# Edits to a Minibinder Against a DUF1249 Domain-Containing Protein

The target is a DUF1249 domain-containing protein from unclassified Gammaproteobacteria; the sequence shown may be one domain of it. The binder is a small helical protein. Every structure here is a model and every effect on binding a computed estimate, with nothing yet tested in the laboratory.

Target sequence: MISDSIIKLDSIYKPGTFSGLMAIYESNYIKFKNIFSSIHSKELKKNILVSHSNKDHDLFLSFDYRDRYTTSINLTYRLHLEGKELLDPNLNLKIYHDAKLIEAKSEHSNYYHDAIVTIANKHFKELNRKWRNNIMLNKWLDYLIDVNHSFN

Starting design: MDELDEYLTEEEKKEFKEALKFLLNGHPDDPSKPDPKKAAKGMKILKRISRKLPIDFPIPVEVLQ

Co-folded model of the target and the binder:
Amino acid sequence: MISDSIIKLDSIYKPGTFSGLMAIYESNYIKFKNIFSSIHSKELKKNILVSHSNKDHDLFLSFDYRDRYTTSINLTYRLHLEGKELLDPNLNLKIYHDAKLIEAKSEHSNYYHDAIVTIANKHFKELNRKWRNNIMLNKWLDYLIDVNHSFN
Amino acid sequence: MDELDEYLTEEEKKEFKEALKFLLNGHPDDPSKPDPKKAAKGMKILKRISRKLPIDFPIPVEVLQ
Repeated sequence: MISDSIIKLDSIYKPGTFSGLMAIYESNYIKFKNIFSSIHSKELKKNILVSHSNKDHDLFLSFDYRDRYTTSINLTYRLHLEGKELLDPNLNLKIYHDAKLIEAKSEHSNYYHDAIVTIANKHFKELNRKWRNNIMLNKWLDYLIDVNHSFN
Repeated sequence: MDELDEYLTEEEKKEFKEALKFLLNGHPDDPSKPDPKKAAKGMKILKRISRKLPIDFPIPVEVLQ
């Protein structure tokens, strides 16, 4: 039932808005649960999981930590191109258990060098980074679902 | 010129300010010391408040000042 209530948000929410950001976090959670519906299972004992797909590269999931309230994971490809390992996409995700939200985590920027940056400008830049990362995760999850990735 | 007055009570505005600060800064005093319980509480508040605001509500930078 959660997926039915969220479907319409993708067609009407606007990048850069507060309500749109929360809608993307909800959509990330719903889409991720299609790949890993058992993520909260107490029976999970492995720290690293691999999903194999006939149509895509192997997908790697590793747990960073988990507690009663949140779970932090890494989700990445491990491509081998021209003698080098390429981790792209490679995202750190924070899963909020009760709120049923997933956030692709943002790195802090080096905008401390700009002495004229106001508090408002700092928050806009941080929100824009959150928007960019979570839209990328949302689109990537669509692809992972389409190629039948699963950790279940 | 508080756009939130139309949608939120004073108590809800207080909760929103604290939760939004946490979303944007993480732990404002020490980013290396996460507080998962407080972060989870904050996200529940943000999700609840987002449903009380218009879908196209802008990011309210004045709330953070």

The site on the target combines greasy, aromatic and charged patches. F18, on a helix, is flanked by the loop residues G16 and T17 and by M22 and E26. Beside it lies a strand and loop region with D67, Y69, K94, Y96, D98, A99 and L101. A further helix offers H123, E126, L127 and K130.

In the starting model, the binder's helix 3 spans the middle of this site. Its L46 and S50 sit on target F18, its K47 and R51 form salt bridges with target E26, and its M43 meets Y25, Y96 and L101. Helix 2 brings F16 to F18 and L24 to the H123–L127 helix. The binder's closing loop runs past F18 and on to H123. Each variant below is compared with the running best, which at first is the starting design.

## P36K and F57S

This variant changes P36, on helix 3, and F57, in the closing loop, and it is predicted to bind worse, so the start stays the running best. K36 gains a salt bridge with target D67 and also touches Y69. S57, however, loses the backbone hydrogen bond that F57 shares with F18, and the binder shifts. The new charge pair apparently doesn't make up for the rest, though the two edits can't be separated.

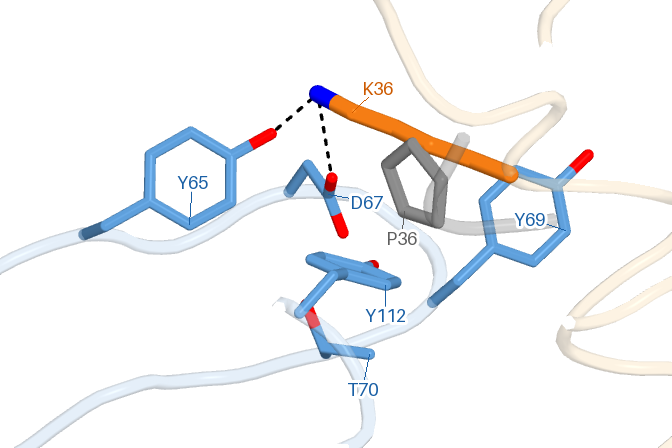
P36K, with the old side chain in gray, the new one in orange and target residues Y65, D67, Y69, T70 and Y112 in blue. In every panel, a dashed line is a polar contact in that particular model; the description keeps to bonds found in a majority of the models.

## S50W

Replacing S50 on helix 3 with tryptophan brings a predicted loss, and the edit is dropped. S50 is a small residue resting on target F18 and M22, with its backbone hydrogen-bonded to S19. W50 touches more of the target, reaching A23 and E26, and its side chain bonds to the backbone of S19. Its bulk is probably the problem, since the extra contact brings no benefit.

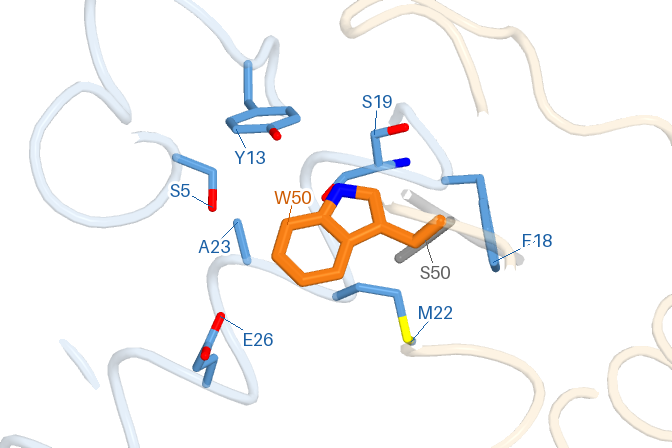
S50W beside target residues S5, Y13, F18, S19, M22, A23 and E26.

## P36M

With methionine at position 36 on helix 3, predicted binding stays about the same, and the start remains the running best. P36 rests on target D67. M36 only grazes D67 and its neighbors Y65, Y69, T70 and K94. A flexible, greasy side chain probably has little to gain beside a charged aspartate.

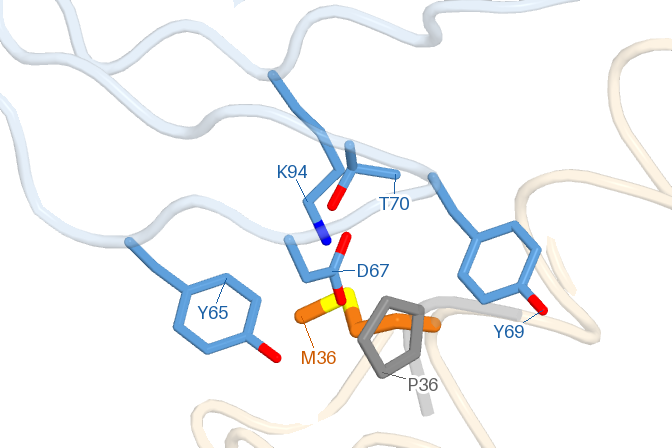
P36M with target residues Y65, D67, Y69, T70 and K94.

## K41R

Swapping K41 on helix 3 for arginine leaves predicted binding essentially unchanged, and the edit is not kept. Neither side chain holds a steady contact with the target. Both are also positively charged, so little difference would be expected.

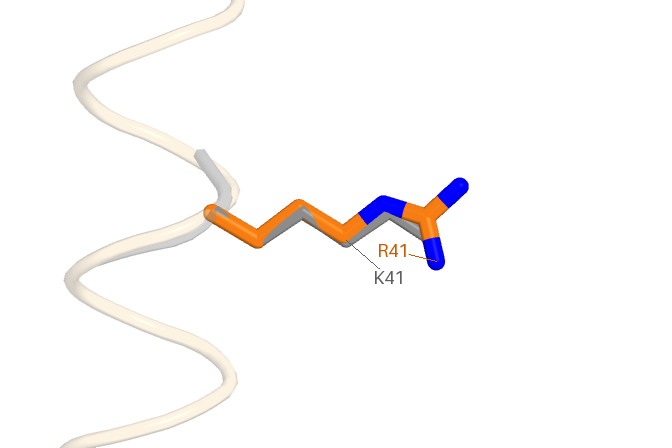
K41R, where no target residue is close enough to be drawn.

## I55L

I55 sits in the closing loop, and changing it to leucine makes no real difference to the prediction. The running best is still the start. The isoleucine lightly touches target T17, S19 and G20, and the leucine touches T17 and S19 just as lightly. The two side chains are alike in size and greasiness, which likely explains the result.

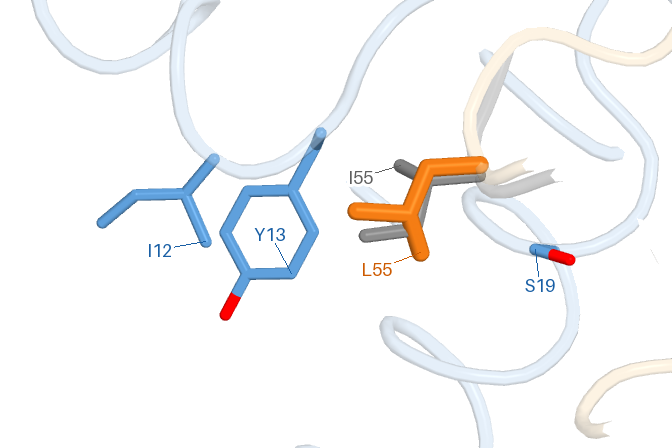
I55L with target residues I12, Y13 and S19.

## L24Y and L53A

Together, these edits on helix 2 and in the closing loop are predicted to destabilize the complex, and neither is kept. L24 had rested on target H123, E126 and L127, while Y24 moves to I119. L53 had covered F18, and A53 reaches nothing steadily. The binder shifts, L23 loses its contacts with K130, and D56 gains a salt bridge with K14. Less greasy cover on F18 may contribute, but the shares of the two edits are unknown.

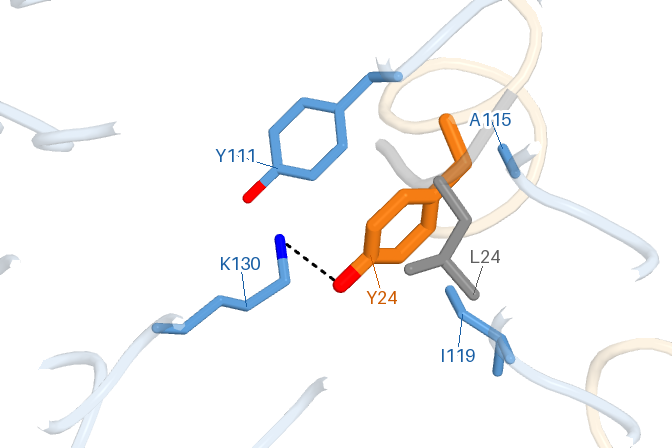
L24Y, with the old binder laid onto the new pose, and target residues Y111, A115, I119 and K130.

## P36A

Cutting P36 down to alanine is predicted to be neutral, so the start carries on as the running best. The proline's contact with target D67 fades to light touches on Y65, D67, Y69 and T70. The proline's contact with D67 is evidently worth little in this model.

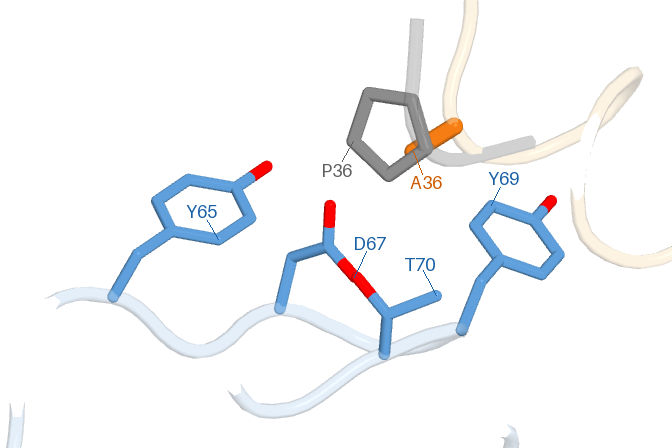
P36A with target residues Y65, D67, Y69 and T70.

## A39Y and L46E

This pair on helix 3 brings a large predicted loss, and the start is retained. Y39 only brushes target K94 and Y96, as A39 did. E46 still lies against F18, where L46 had been. Putting a negative charge on an aromatic ring in place of a greasy side chain is a likely cause, although no variant tests L46E without A39Y.

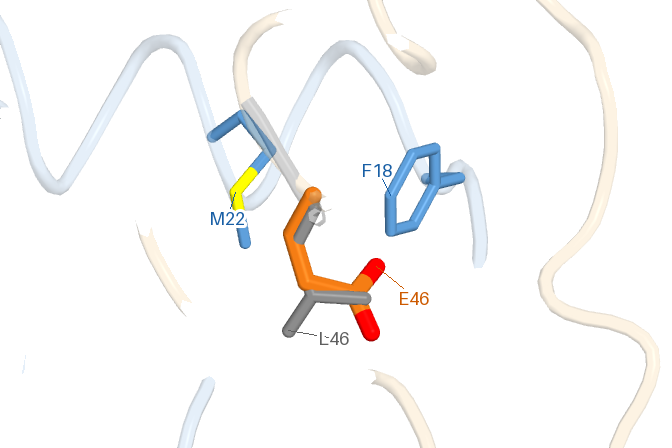
L46E with target residues F18 and M22.

## A40Y and I55F

With aromatic residues at position 40 on helix 3 and position 55 in the loop, the variant is predicted to bind worse, and both edits are set aside. Y40 keeps A40's contact with target Y69 and adds D98. F55 turns from light touches around T17 to firmer contact with S11 and Y13. Both residues gain contact, so the contacts don't explain the loss, and neither edit can be singled out.

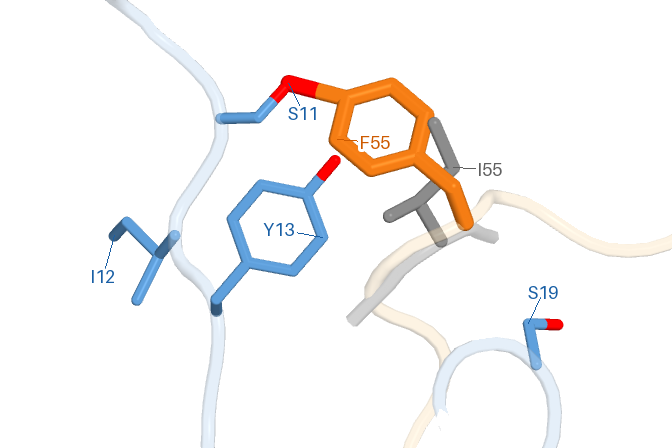
I55F with target residues S11, I12, Y13 and S19.

## K37Y

Exchanging K37 on helix 3 for tyrosine gives no clear predicted change, and the start remains the running best. Both side chains rest on target Y69. The lysine's charge apparently isn't essential here, and an aromatic ring can lie against the tyrosine equally well.

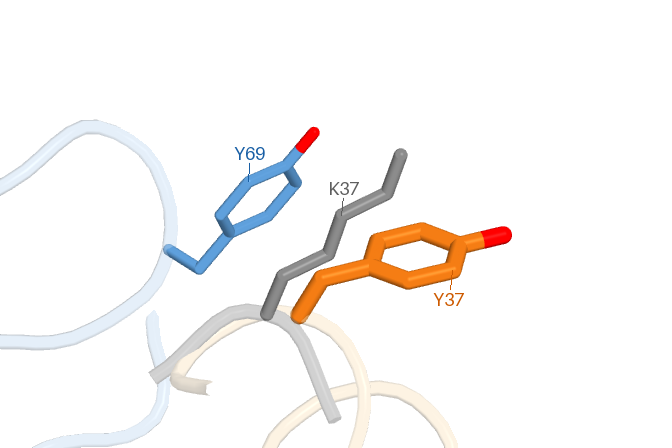
K37Y with target residue Y69.

## S50A

Alanine in place of S50 on helix 3 is predicted to bind about as well as the running best, and it is not carried forward. A50 still rests on target F18 and M22, and its backbone still bonds to S19. The serine's hydroxyl therefore seems to add little, as the hydrogen bond here never depended on the side chain.

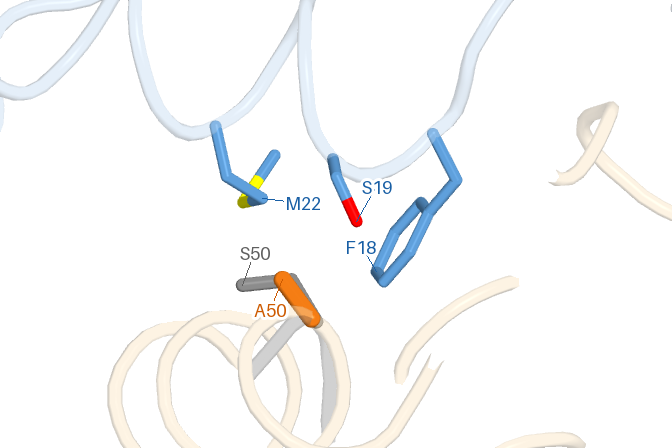
S50A with target residues F18, S19 and M22.

## L24A

Trimming L24 on helix 2 to alanine gives a predicted gain, and this variant becomes the running best. A24 gives up the leucine's contacts with target H123, E126 and L127, and the whole binder shifts. L23 loses its hold on K130, and S50 its backbone bond to S19. In return, F57 and P60 now cover F18, and L64 reaches K130. A smaller side chain may let the binder settle with more greasy surface on F18.

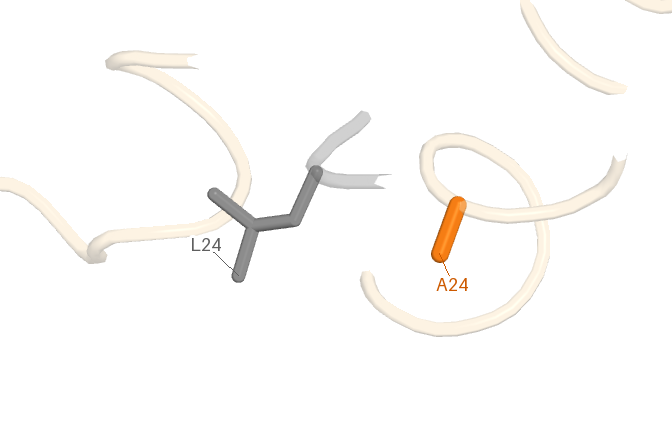
L24A, with the old binder laid onto the new pose and no target residue close enough to be drawn.

## L64E

Changing L64, near the end of the closing loop, to glutamate causes a large predicted loss, so the L24A variant stays the running best. L64 rests on target L127 and K130, but E64 holds no steady contact, even with the oppositely charged K130. The binder shifts, F57 leaves F18, and I59 leaves L127. A charged side chain is probably a poor substitute for a greasy one beside L127.

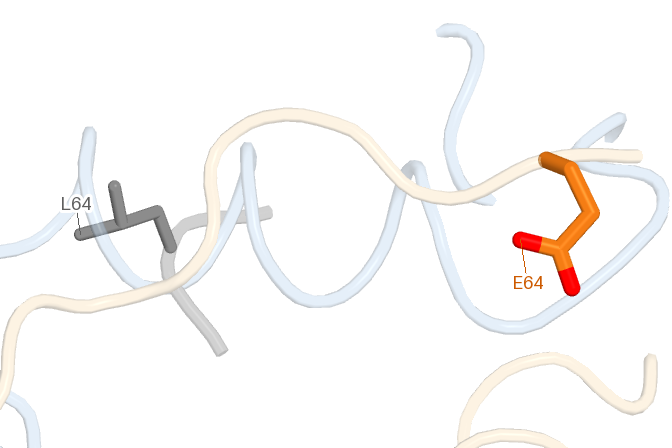
L64E, with the old binder laid onto the new pose and no target residue close enough to be drawn.

## I55Y

Tyrosine at loop position 55 leaves the prediction about where it was, and the edit is not kept. In the running best, I55 touches target I12 and Y13, and its backbone bonds to T17. Y55 touches K14 instead, and its backbone bonds to S19. One set of contacts seems to replace the other at roughly equal value.

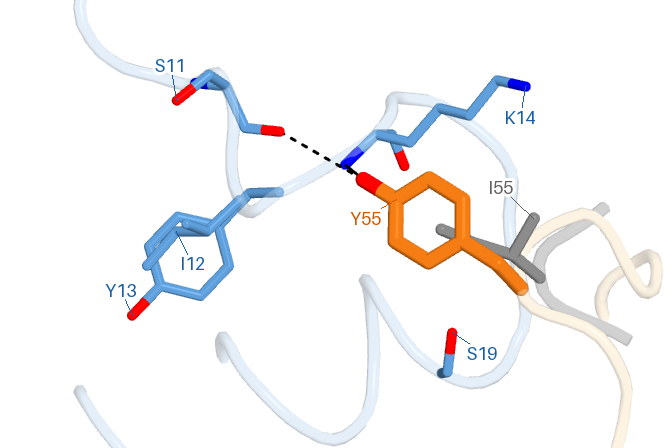
I55Y with target residues S11, I12, Y13, K14 and S19.

## I55D

Aspartate at the same loop position is also predicted to be neutral, and the running best doesn't change. D55 forms a salt bridge with target K14 but gives up the greasy contacts with I12 and Y13 and the backbone bond to T17. The charge pair probably offsets what is lost, and no more.

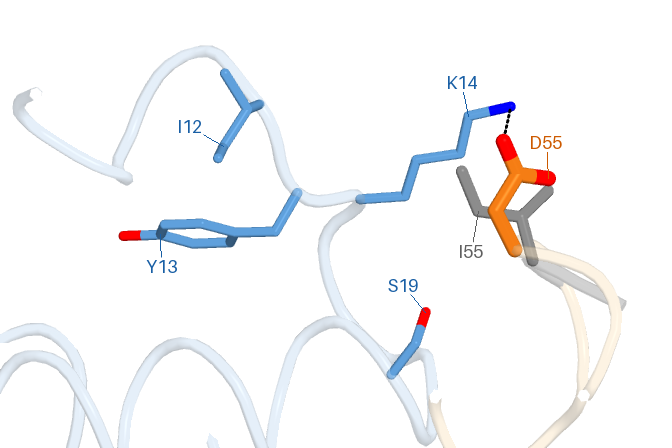
I55D with target residues I12, Y13, K14 and S19.

## P36A and A39W

These two helix 3 edits together are predicted to destabilize the complex badly, and both are rejected. A36 shifts its contact from target D67 to Y69, and W39 lies on K94. The binder moves, and F57 and P60 both come away from F18. P36A was neutral by itself in the starting design, so the bulky tryptophan is the likelier cause, though it was not tried alone.

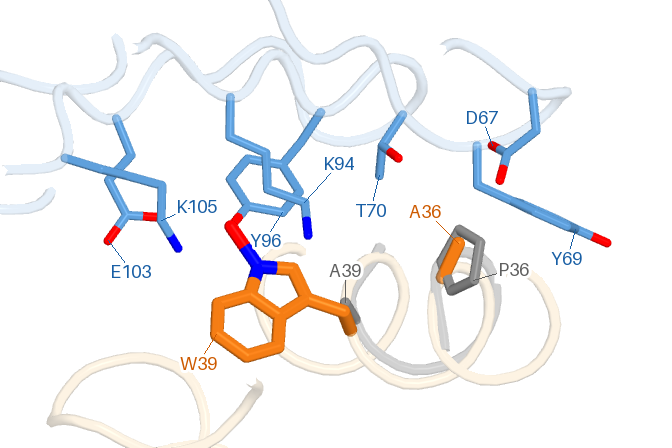
P36A and A39W with target residues D67, Y69, T70, K94, Y96, E103 and K105.

## A39E and A40D

Two neighboring acids on helix 3 bring a predicted gain, and the variant carrying both becomes the running best. A39 only brushed target K94 and Y96, whereas E39 forms a salt bridge with K94. A40 made light contact, whereas D40 rests on Y69, Y96 and D98, and its side chain bonds to the backbone of D98 and A99. D40 also sits close to the like charge of D98, a probable cost. The new polar contacts likely outweigh it, but the edits' separate shares are unknown.

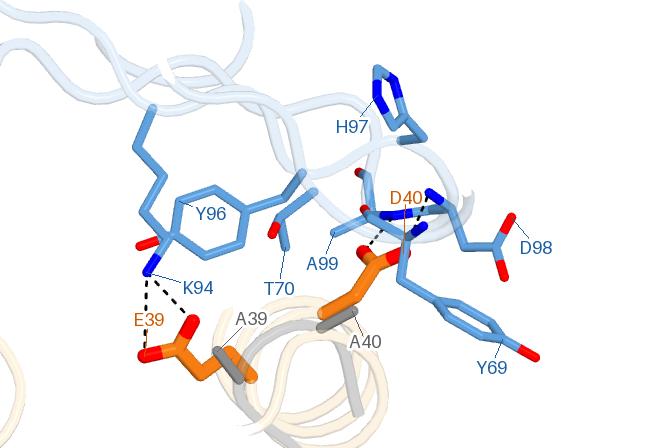
A39E and A40D with target residues Y69, T70, K94, Y96, H97, D98 and A99.

## F57Y

Adding a hydroxyl to F57 in the closing loop makes no appreciable predicted difference, and the running best stands. Y57 keeps both the backbone hydrogen bond with target F18 and the contact with its ring. The shared aromatic ring probably matters more than the added hydroxyl.

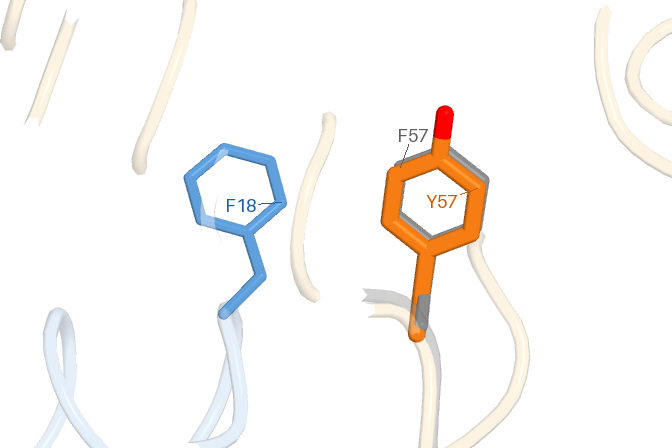
F57Y with target residue F18.

## P60A

Shortening P60 in the closing loop to alanine results in a large predicted loss, and the edit is discarded. P60 rests on target F18, while A60 merely grazes N121. F57 also leaves F18, and L64 leaves L127. New backbone hydrogen bonds from S50 to S19 and from I59 to G16 don't compensate. The proline's greasy surface on F18 seems to help hold this loop in place.

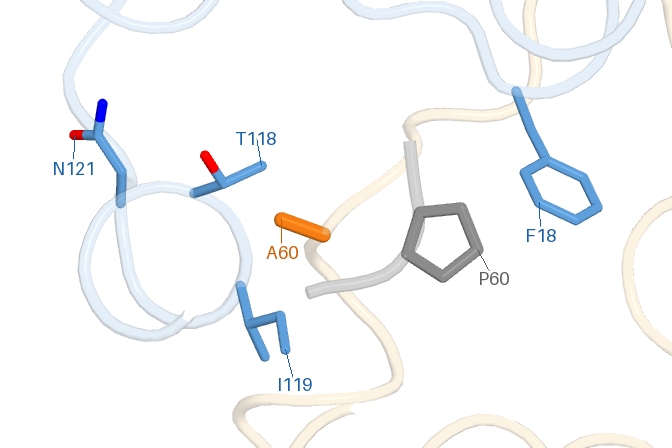
P60A with target residues F18, T118, I119 and N121.

## The overall best

The best design is the start with L24A, A39E and A40D, and it is predicted to bind far better than the start.

Best design: MDELDEYLTEEEKKEFKEALKFLANGHPDDPSKPDPKKEDKGMKILKRISRKLPIDFPIPVEVLQ

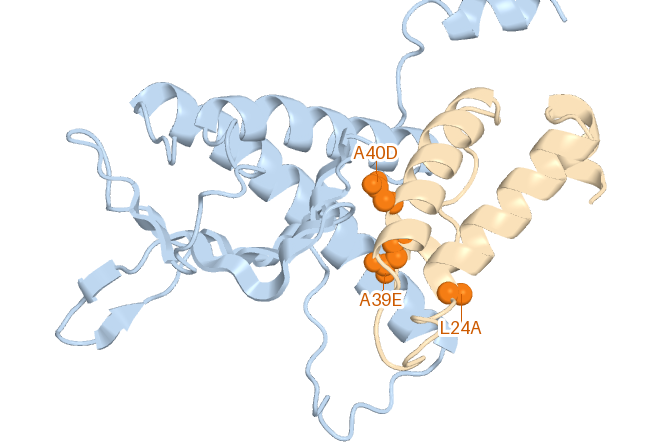
The whole complex, with the target in pale blue, the binder in pale orange and the side chains that differ from the start as orange spheres.

## What this target wants from a binder

The predictions favor greasy cover over target F18. In the best model, F16, L46, L53, F57 and P60 all supply it, with S50 alongside. Position 57 accepts phenylalanine or tyrosine, and position 60 should stay proline. Position 46 is best left greasy, although its one charged replacement came with a second edit. Position 50 suits a small residue, serine or alanine, and not tryptophan.

Next to target L127 and K130, position 64 favors leucine over glutamate. Position 24 favors alanine over leucine, even though the leucine made more direct contact.

Around K94 and D98, the predictions favor acids at positions 39 and 40 as a pair. Large aromatics at either position appeared only in variants that lost, always with another edit, so they are best treated with caution.

Some positions are forgiving. Position 36 takes proline, methionine or alanine, position 37 takes lysine or tyrosine, and position 41 takes lysine or arginine. Position 55 accepts leucine, tyrosine or aspartate, while phenylalanine there was tried only alongside A40Y. M43, K47 and R51 hold contacts in the best model but were never varied, so keeping them is a cautious choice and not a tested one.

The broader lesson is that more contact does not guarantee a better prediction. What these models favor is keeping F18 covered, matching charge where the target offers a partner, and avoiding bulk that could push the binder out of place.